# Side-chain chemistry in a minibinder against Ependymin-related protein 2

A surface built mostly from β-strands, with aromatic and aliphatic side chains set among polar and charged ones, poses a double problem: a binder must cover the nonpolar groups without stranding the polar groups away from water or a partner. The site considered here, on Ependymin-related protein 2 from Haliotis asinina, is such a surface.

Target sequence: CCPPSRFNAFQYVTIVNSTTRTRGLYYMVYDGPNERYLLTGDRLKNLYGTTRVIYDYKKGIAYNIDVQKRSCTTFPLHGKFEDQENVCVPRDAVYTGRSAYGFDQGALHSWSYEYNRTHPDGRHQNIETTVTKENCIPIVTTTISTDASGGNSLHILGYNDFYPGIRDISMLEIPSYCRA

Starting minibinder, 66 residues: DIELINDAPLFYIFLQHLQDSENYSVDEDGNQYFKIDGKTRKITYEYEYDDDDDDPSSVRMRFKAV

Predicted complex (target, then binder):
């Protein structure tokens, strides 16, 4: 199943590995048909609007923007948006169960899926994702990775305040100072 | 050299994008490389910390010609 292909949300990110534990809460603007999205503002640190990161797969460029300094670093993107940034539950995912948040008629019903990915560098990932029963809206994705050396990491991506459609498309515009 | 600075959570998101690319590689010593415009570059990291924090607040990545 697939959620709406255009949306705004707040994405929480938690990453734990042997050397680091870090968290962020970012405003996300996702524009699936144009193969691009934005992450901005670390609300956990009250840094709204100080950093913007835009991934634009049609241009093949990732933009790291410092709004305060009016500076920009660009980096080439490789690969396909649908392979790397797809918000759909993949076709090879296995249904693992259902749950509810709350009770009775007010409950939000959810469905969970599991799948695995093995990467060319030998990294193996086990991914569990939970979506709303209605409209397949992402709730949380948990990734456990083991690298080729046996190192482990945990990535948790959560989606809060999911809203279909893009409220302000200008947020995806690339500032003039990013054209080096 | 190409340089990129990210908040730590954004760095790990970006790193995952790099590691999913066929242009990413790791040698037997654990050195990481990425091919840009047909040229292989070595990836190095500098971790930055806020006061009294054992976990990095940001990461500087450099892509050095080899």
């Amino acid at each position: 199943c697939c959620p709406p292909s255009r949306f705004n949300a707040f994405q929480y990110v938690t990453i734990v590995n042997s050397t680091t534990r870090t968290r962020g809460l970012y405003y996300m603007v996702y524009d699936g048909p144009n193969e691009r999205y934005l992450l901005t503002g670390d609300r956990l640190k009250n840094l709204y609007g100080t950093t913007r990161v835009i991934y634009d797969y049609k241009k093949g460029i990732a933009y790291n923007i410092d709004v305060q300094k009016r500076s920009c670093t660009t980096f080439p993107l490789h690969g396909k948006f649908e392979d790397q940034e797809n918000v759909c539950v993949p076709r090879d995912a296995v249904y693992t169960g259902r749950s509810a948040y709350g009770f009775d008629q007010g409950a939000l019903h959810s469905w969970s899926y599991e799948y695995n990915r093995t990467h060319p560098d030998g990294r193996h990932q086990n991914i569990e994702t939970t979506v709303t029963k209605e409209n397949c809206i992402p709730i949380v994705t948990t990734t456990i990775s083991t690298d080729a050396s046996g190192g482990n990491s945990l990535h948790i991506l959560g989606y809060n305040d999911f809203y279909p459609g893009i409220r302000d498309i200008s947020m995806l515009e690339i500032p003039s100072y990013c054209r080096a | 050299d190409i340089e990129l600075i990210n908040d730590a959570p954004l760095f790990y998101i970006f790193l995952q994008h790099l590691q999913d690319s066929e242009n990413y590689s790791v040698d037997e010593d654990g050195n990481q490389y990425f091919k840009i415009d047909g040229k292989t570059r070595k990836i190095t990291y500098e971790y930055e910390y806020d006061d009294d924090d054992d976990d990095p607040s940001s990461v500087r990545m450099r892509f050095k010609a080899v």

All structures and binding effects are predicted by computation, and none is measured. Each mutant is made from the best binder so far, the incumbent, and compared with it. The first incumbent is the starting design, which cannot be placed reliably on the target.

## 1. P9D, N23Q, D55Q

Together, P9D, N23Q and D55Q are a predicted setback. An acid replaces proline in helix 1, and two loop residues become glutamine. Neither this mutant nor the incumbent has a dependable binding position, so contacts cannot explain the difference.

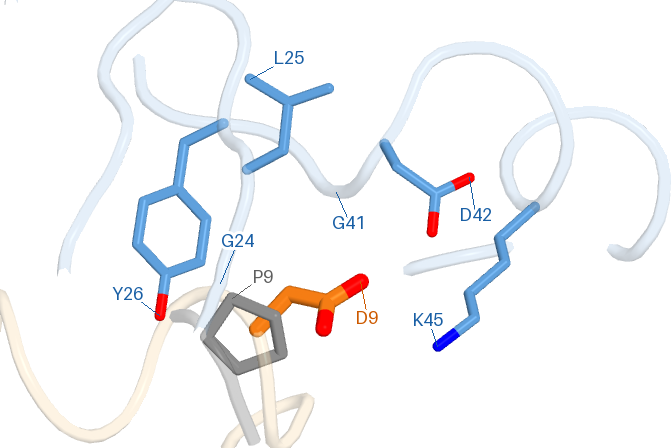
Binder P9D, with the old binder laid onto the new pose, showing the old side chain in gray, the new in orange, and target G24, L25, Y26, G41, D42 and K45 in blue. Throughout, dashed lines are the polar contacts of just the one model drawn; the text follows the consensus of the predictions, so the two can differ.

## 2. F14V, H17F, D55H

Swapped into the incumbent, F14V, H17F and D55H impair modelled binding. Helix 1 loses an aromatic ring at position 14 and hydrogen-bonding capacity at 17, while a loop loses an acid. The placement remains uncertain, as does the cause.

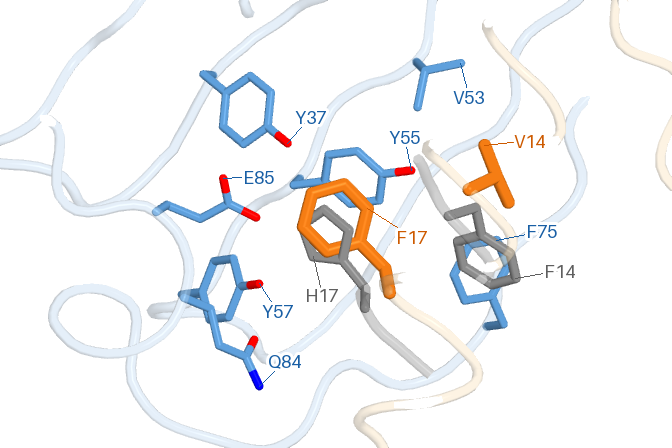
Binder H17F and F14V with target Y37, V53, Y55, Y57, F75, Q84 and E85.

## 3. Y12L, Q16R, D55V

With Y12L, Q16R and D55V, the binder is expected to bind less tightly. Helix 1 gives up a tyrosine and gains a positive charge, and loop position 55 becomes nonpolar. No trustworthy interface emerges to account for the loss.

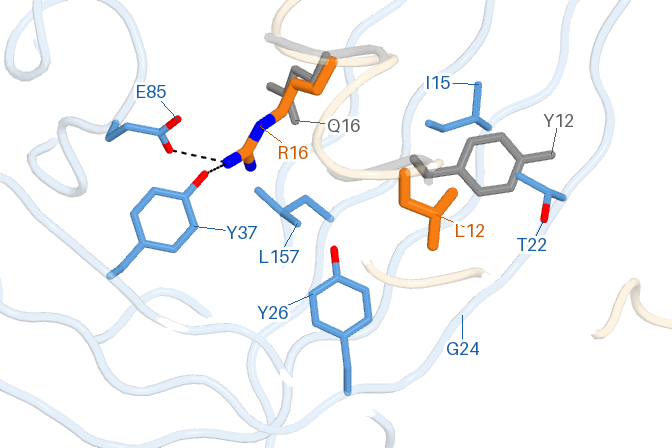
Binder Y12L and Q16R, the old binder overlaid on the new pose, with target I15, T22, G24, Y26, Y37, E85 and L157.

## 4. H17M, Q19E, N23K

Predicted affinity for the H17M, Q19E and N23K mutant is essentially unaltered. A defined pose does appear. In helix 1, M17 rests against target Y55 and L77, and E19 forms a salt bridge and a backbone hydrogen bond with target R123. Loop residue K23 hydrogen-bonds to target H78. These plausible contacts bring no clear advantage, and the mutations are not kept.

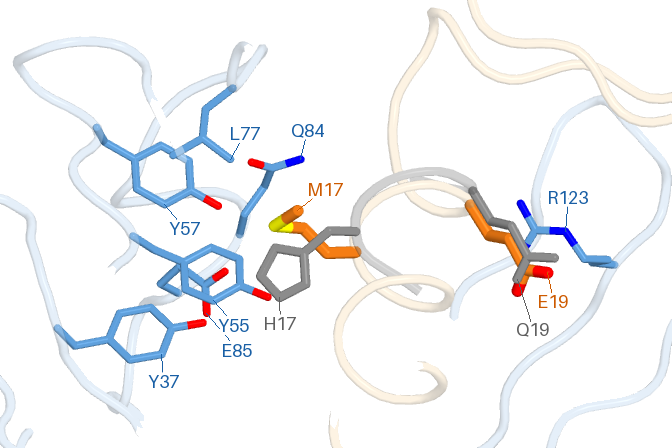
Binder H17M and Q19E with target Y37, Y55, Y57, L77, Q84, E85 and R123.

## 5. I13V, Q19T, Y24N

I13V, Q19T and Y24N amount to a computed setback. All shrink their side chains, the first two in helix 1 and the last in strand 2. Without a settled pose, the loss cannot be traced to any contact. The starting design remains the incumbent.

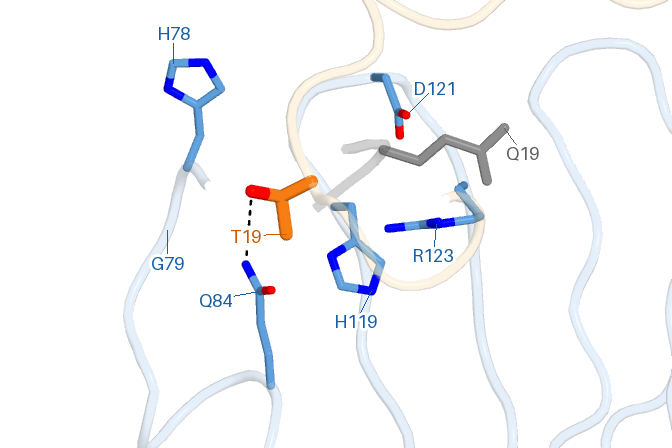
Binder Q19T with target H78, G79, Q84, H119, D121 and R123.

## 6. D20S

Introduced into the incumbent, D20S boosts predicted binding. The binder now takes a defined position, with S20 of helix 1 only grazing target Q84, H119 and R123. So light a contact suggests that removing the aspartate matters more than anything serine adds, perhaps because a carboxylate is costly to shield from water. D20S is carried forward.

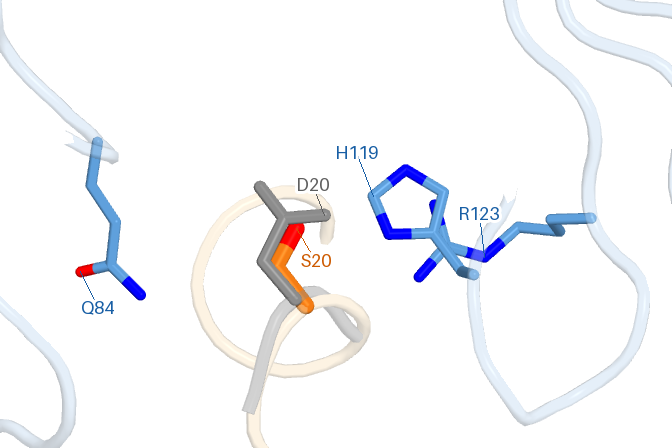
Binder D20S with target Q84, H119 and R123.

## 7. D55F

With D55F, binding is expected to be weaker. The incumbent's loop residue D55 lies against target R21, whereas the mutant no longer docks reliably. Losing an acid beside an arginine may be costly in this particular pose. The incumbent is unchanged.

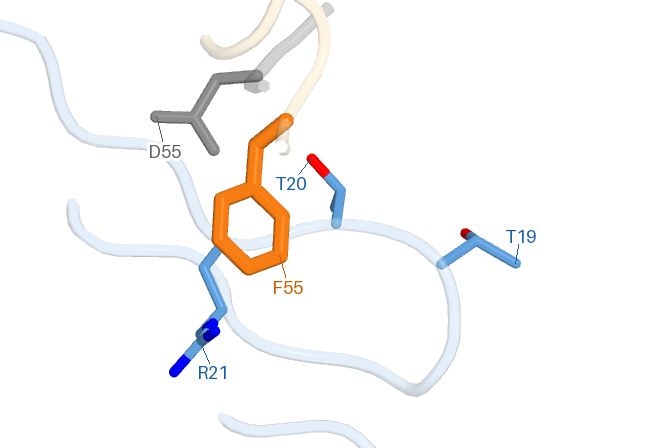
Binder D55F with target T19, T20 and R21.

## 8. N6M, L15Y, D53S

Computed affinity after N6M, L15Y and D53S is about the same. In strand 1, position 6 trades a hydrogen bond to target N64 for nonpolar contact with target V53. Positions 15 and 53 have no persistent target partner before or after.

Changes elsewhere may offset one another: binder H17, for example, gains contact with target Y55 as binder F14 loses it. The mutant is set aside.

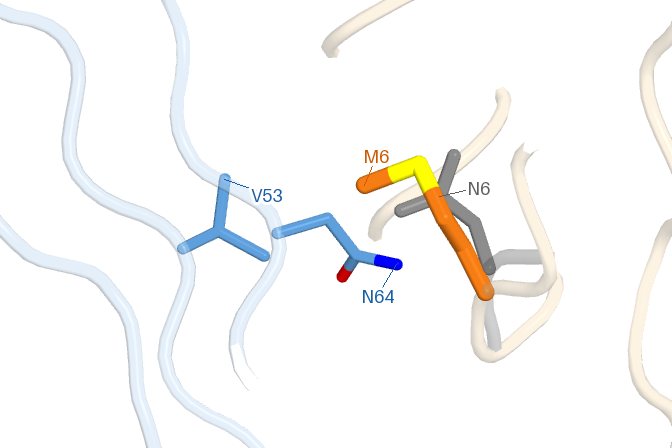
Binder N6M with target V53 and N64.

## 9. D7Y, E22P, D55F

D7Y, E22P and D55F give a large predicted improvement. In strand 1, D7 sits close to the like charge of target D42. Its replacement, Y7, hydrogen-bonds to the backbone of target L25 and lies across target G41, D42 and R43. In the loops, P22 meets target H78 where E22 has no lasting contact, and F55 extends its position's reach from target R21 to T22 and R23 as well.

The pose shifts, bringing binder L10 onto target T40 and T51 and drawing binder A8 and P9 back from target T22. Relief of charge repulsion is a plausible contributor, but no mutation is isolated here. D55F is unfavorable alone in mutant 7, so it is either outweighed or better suited to the new pose. All three mutations enter the incumbent.

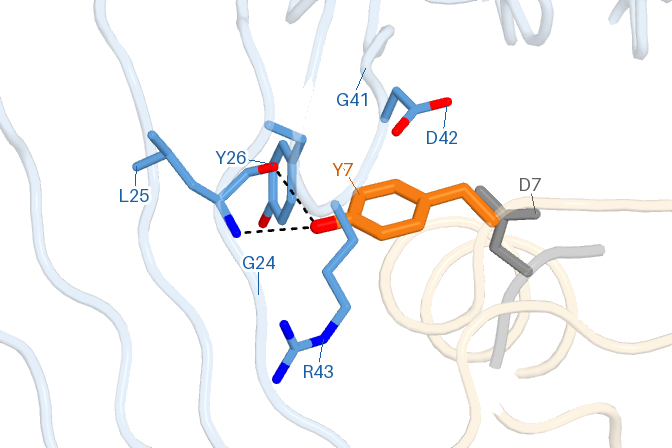
Binder D7Y with target G24, L25, Y26, G41, D42 and R43.

## 10. Y49W, D54G, P56L

Placed in the incumbent, Y49W, D54G and P56L probably impair modelled binding. W49 and G54 gain only glancing contacts, with target T20 and R21 respectively. Where P56 skims target R21 and T22, L56 makes backbone hydrogen bonds to both and leans on target T20. However, binder N6 and L10 lose target T51, and binder Y7 loses target R43, which may outweigh those gains. The incumbent stands.

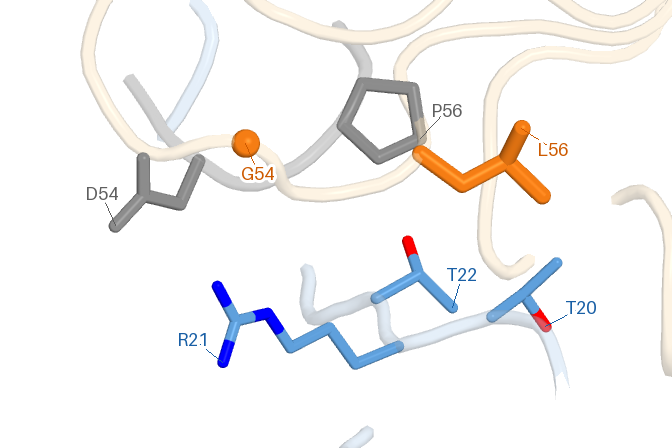
Binder P56L and D54G with target T20, R21 and T22.

## 11. A8S, P9H, F14M

With A8S, P9H and F14M, the binder is expected to bind far less tightly. In the incumbent's helix 1, A8 brushes target T22, P9 fits against target G24 and Y26, and F14 contacts target N64 and F75. The mutant has no reliable placement. Histidine may be too bulky for the proline's niche, and methionine may replace aromatic contact poorly, but the effects cannot be separated.

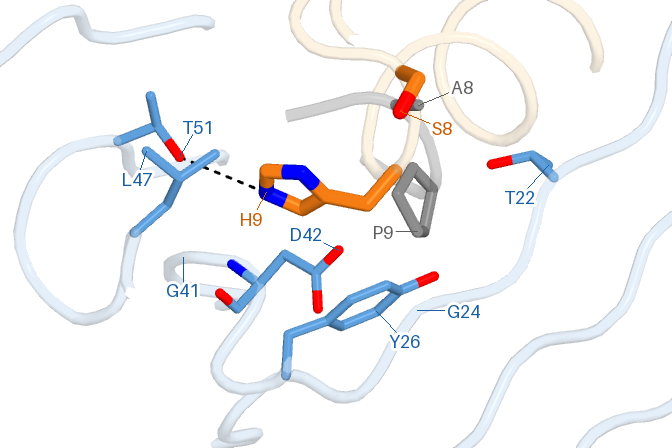
Binder P9H and A8S with target T22, G24, Y26, G41, D42, L47 and T51.

## 12. L4F, Y7D, H17Y

Predicted affinity with L4F, Y7D and H17Y is severely compromised. F4 retains the leucine's contacts with target N64, T73 and F75. Y17 likewise retains hydrogen bonds to target Y37 and E85 and contact with target Y55 and L77.

D7 exchanges the hydrogen bond to target L25 for one to target Y26 and returns a negative charge to the vicinity of target D42. The pose shifts, and binder L10 leaves target T40. Position 7 is the likeliest cause, though it does not change alone.

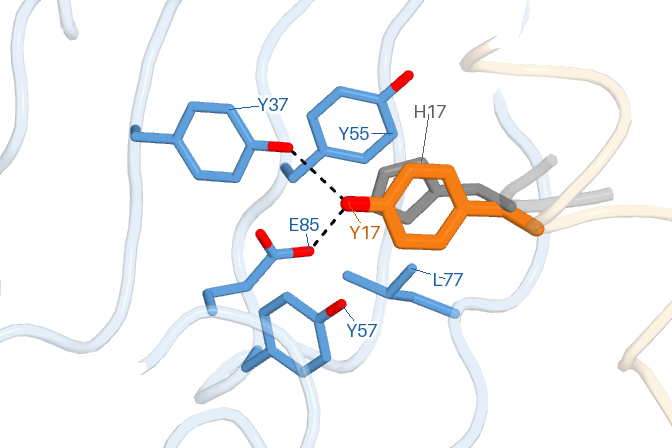
Binder H17Y with target Y37, Y55, Y57, L77 and E85.

## 13. Y7D, F55D, P56V

Y7D, F55D and P56V are a major predicted setback. Acids replace the rings that cover target G41 to R43 and target R21 to R23, valine replaces a lightly engaged proline, and the binding position becomes uncertain. The result is consistent with a role for either ring or both, without distinguishing their loss from the change at 56.

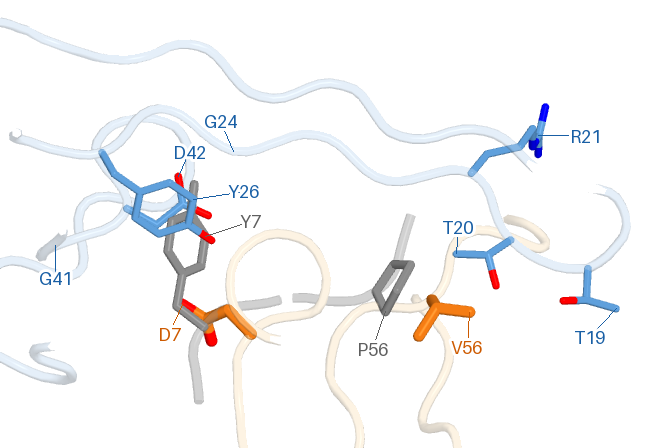
Binder Y7D and P56V with target T19, T20, R21, G24, Y26, G41 and D42.

## 14. S57D

Swapped into the incumbent, S57D probably weakens predicted binding. S57, in strand 5, has no regular target partner, while D57 forms a salt bridge with target R43. Meanwhile binder Y7 loses its contact with that arginine, and binder N6 and L10 lose target T51. The ion pair may not repay the packing that is lost, and it is not adopted.

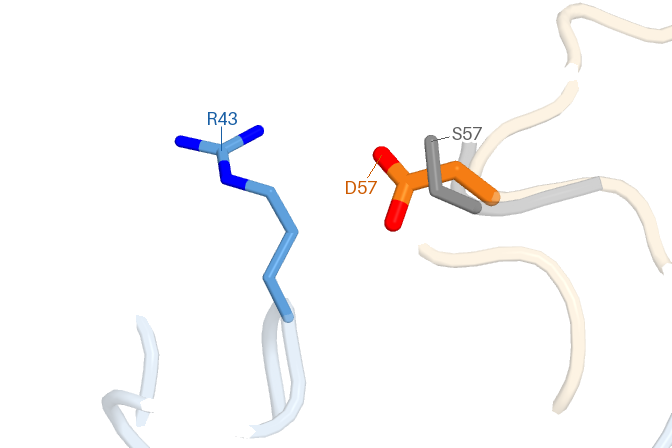
Binder S57D with target R43.

## 15. D54G

With D54G, the binder is expected to bind about as tightly as before. This loop position goes from no sustained contact to a faint one with target R21, suggesting that its side chain contributes little. The incumbent stays.

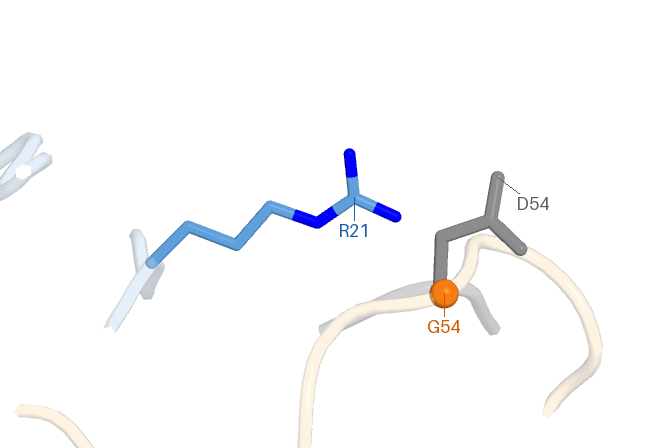
Binder D54G with target R21.

## 16. Y7E

Modelled affinity for Y7E is greatly reduced. E7 hydrogen-bonds to the backbone of target D42 and touches target L47, but lacks the tyrosine's bond to target L25 and its coverage of target G41 to R43. Binder L10 also loses target T40, and binder I13 loses target Y26.

This single mutation isolates position 7. Together with the aspartate variants, it suggests that a neutral aromatic ring suits the surroundings of target D42 much better than an acid, and helps seat the adjoining helix.

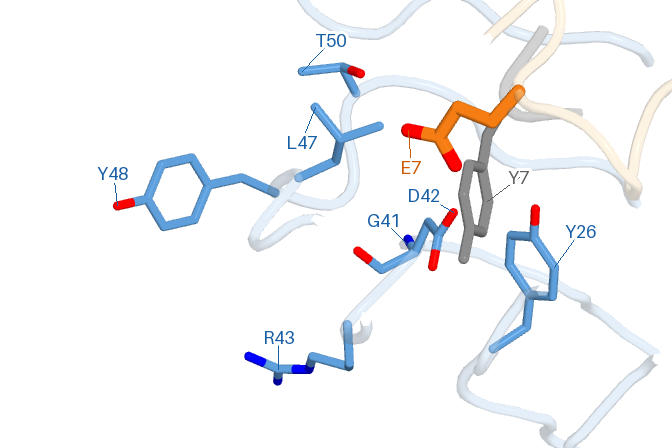
Binder Y7E with target Y26, G41, D42, R43, L47, Y48 and T50.

## 17. N6M, D54G, P56L

N6M, D54G and P56L are together a predicted improvement. M6 gives up the asparagine's hydrogen bond to target N64 and contact with target T51, and only skims target V53 and N64. G54 grazes target R21. L56 forms a main-chain hydrogen bond with the backbone of target R21, which P56 merely brushes.

Leucine has the backbone NH that proline lacks, and a nearby glycine may help the loop adjust. Yet D54G is neutral alone, N6M is part of neutral mutant 8, and both loop mutations occur in the probably weaker mutant 10. The contacts do not fully explain the gain, which belongs to the combination. This mutant becomes the incumbent.

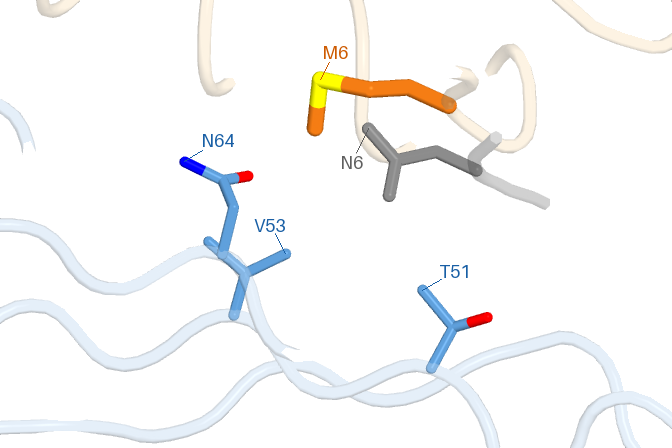
Binder N6M with target T51, V53 and N64.

## 18. S57D

Added to the new incumbent, S57D does not appreciably alter computed binding. The previously unengaged position again forms a salt bridge with target R43, and binder E48 now does so too. As in mutant 14, pairing with this arginine brings no benefit, possibly because the charges are already well served by water. Serine is retained.

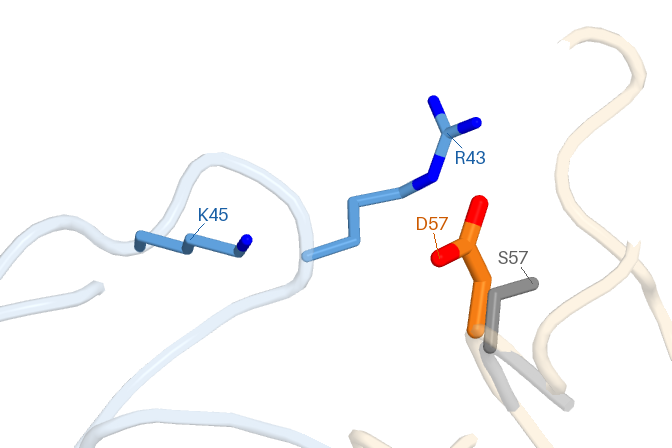
Binder S57D with target R43 and K45.

## 19. L4H, Y49V, S57Y

With L4H, Y49V and S57Y, much weaker binding is expected. In the incumbent, L4 sits against target N64, T73 and F75, Y49 lightly meets target T19 and T20, and S57 has no stable partner. The mutant cannot be positioned with confidence. A polar replacement for the well-packed leucine is a reasonable suspect, although the other mutations may contribute.

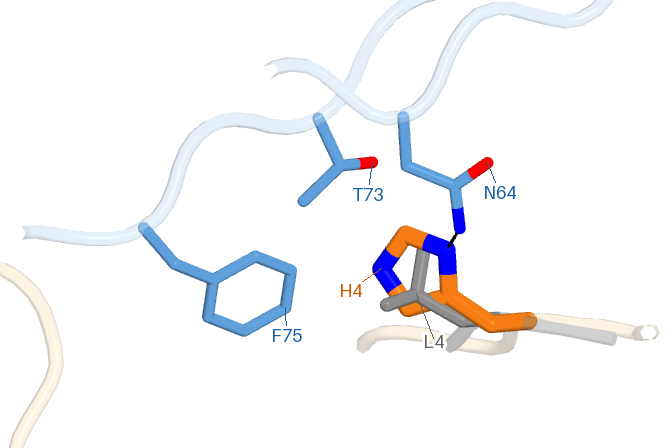
Binder L4H with target N64, T73 and F75.

## The final design and what the target wants

The best design is mutant 17, which carries N6M, D7Y, D20S, E22P, D54G, D55F and P56L. It is predicted to bind far better than the starting design, with a confidently modelled interface.

Final sequence: DIELIMYAPLFYIFLQHLQSSPNYSVDEDGNQYFKIDGKTRKITYEYEYDDDDGFLSSVRMRFKAV

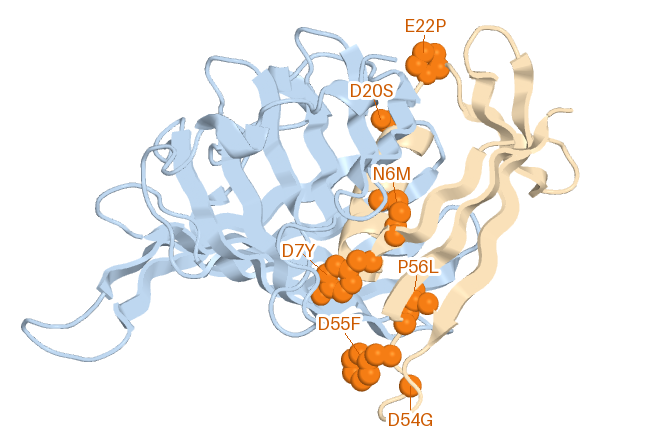
The whole final complex, with the target in pale blue, the binder in pale orange and side chains that differ from the start as orange spheres.

The predictions favor a broad nonpolar face centered on helix 1. Binder P9, L10 and I13 gather around target Y26, with the latter two also reaching target L39. Binder L4, F14, L18, F34, I36 and F63 surround target F75 with aliphatic and aromatic side chains. Support for these positions comes from modelled contacts and, for some, combined mutations, so their individual requirements remain uncertain.

Beside that face, the predictions favor rings that can also hydrogen-bond. The best-supported is binder Y7, which bonds to the backbone of target L25 and covers target G41, D42 and L47 in the final design. Binder H17 bonds to target Y37, Y57 and E85 while resting on target Y55 and L77. Binder Y12 bonds to target T20 and contacts target I15 and T22.

Elsewhere, the favored design has a small neutral residue at position 20, a proline at 22 against target H78, and a loop that holds target R21 through the F55 ring and the backbones of D53 and L56.

The predictions argue most strongly against an acid at binder position 7, near target D42. They also disfavor aspartate at 20 and combinations that put histidine in place of L4 or P9. Added salt bridges to target R43 give no predicted gain, so a new contact is best judged together with what it costs the rest of the interface.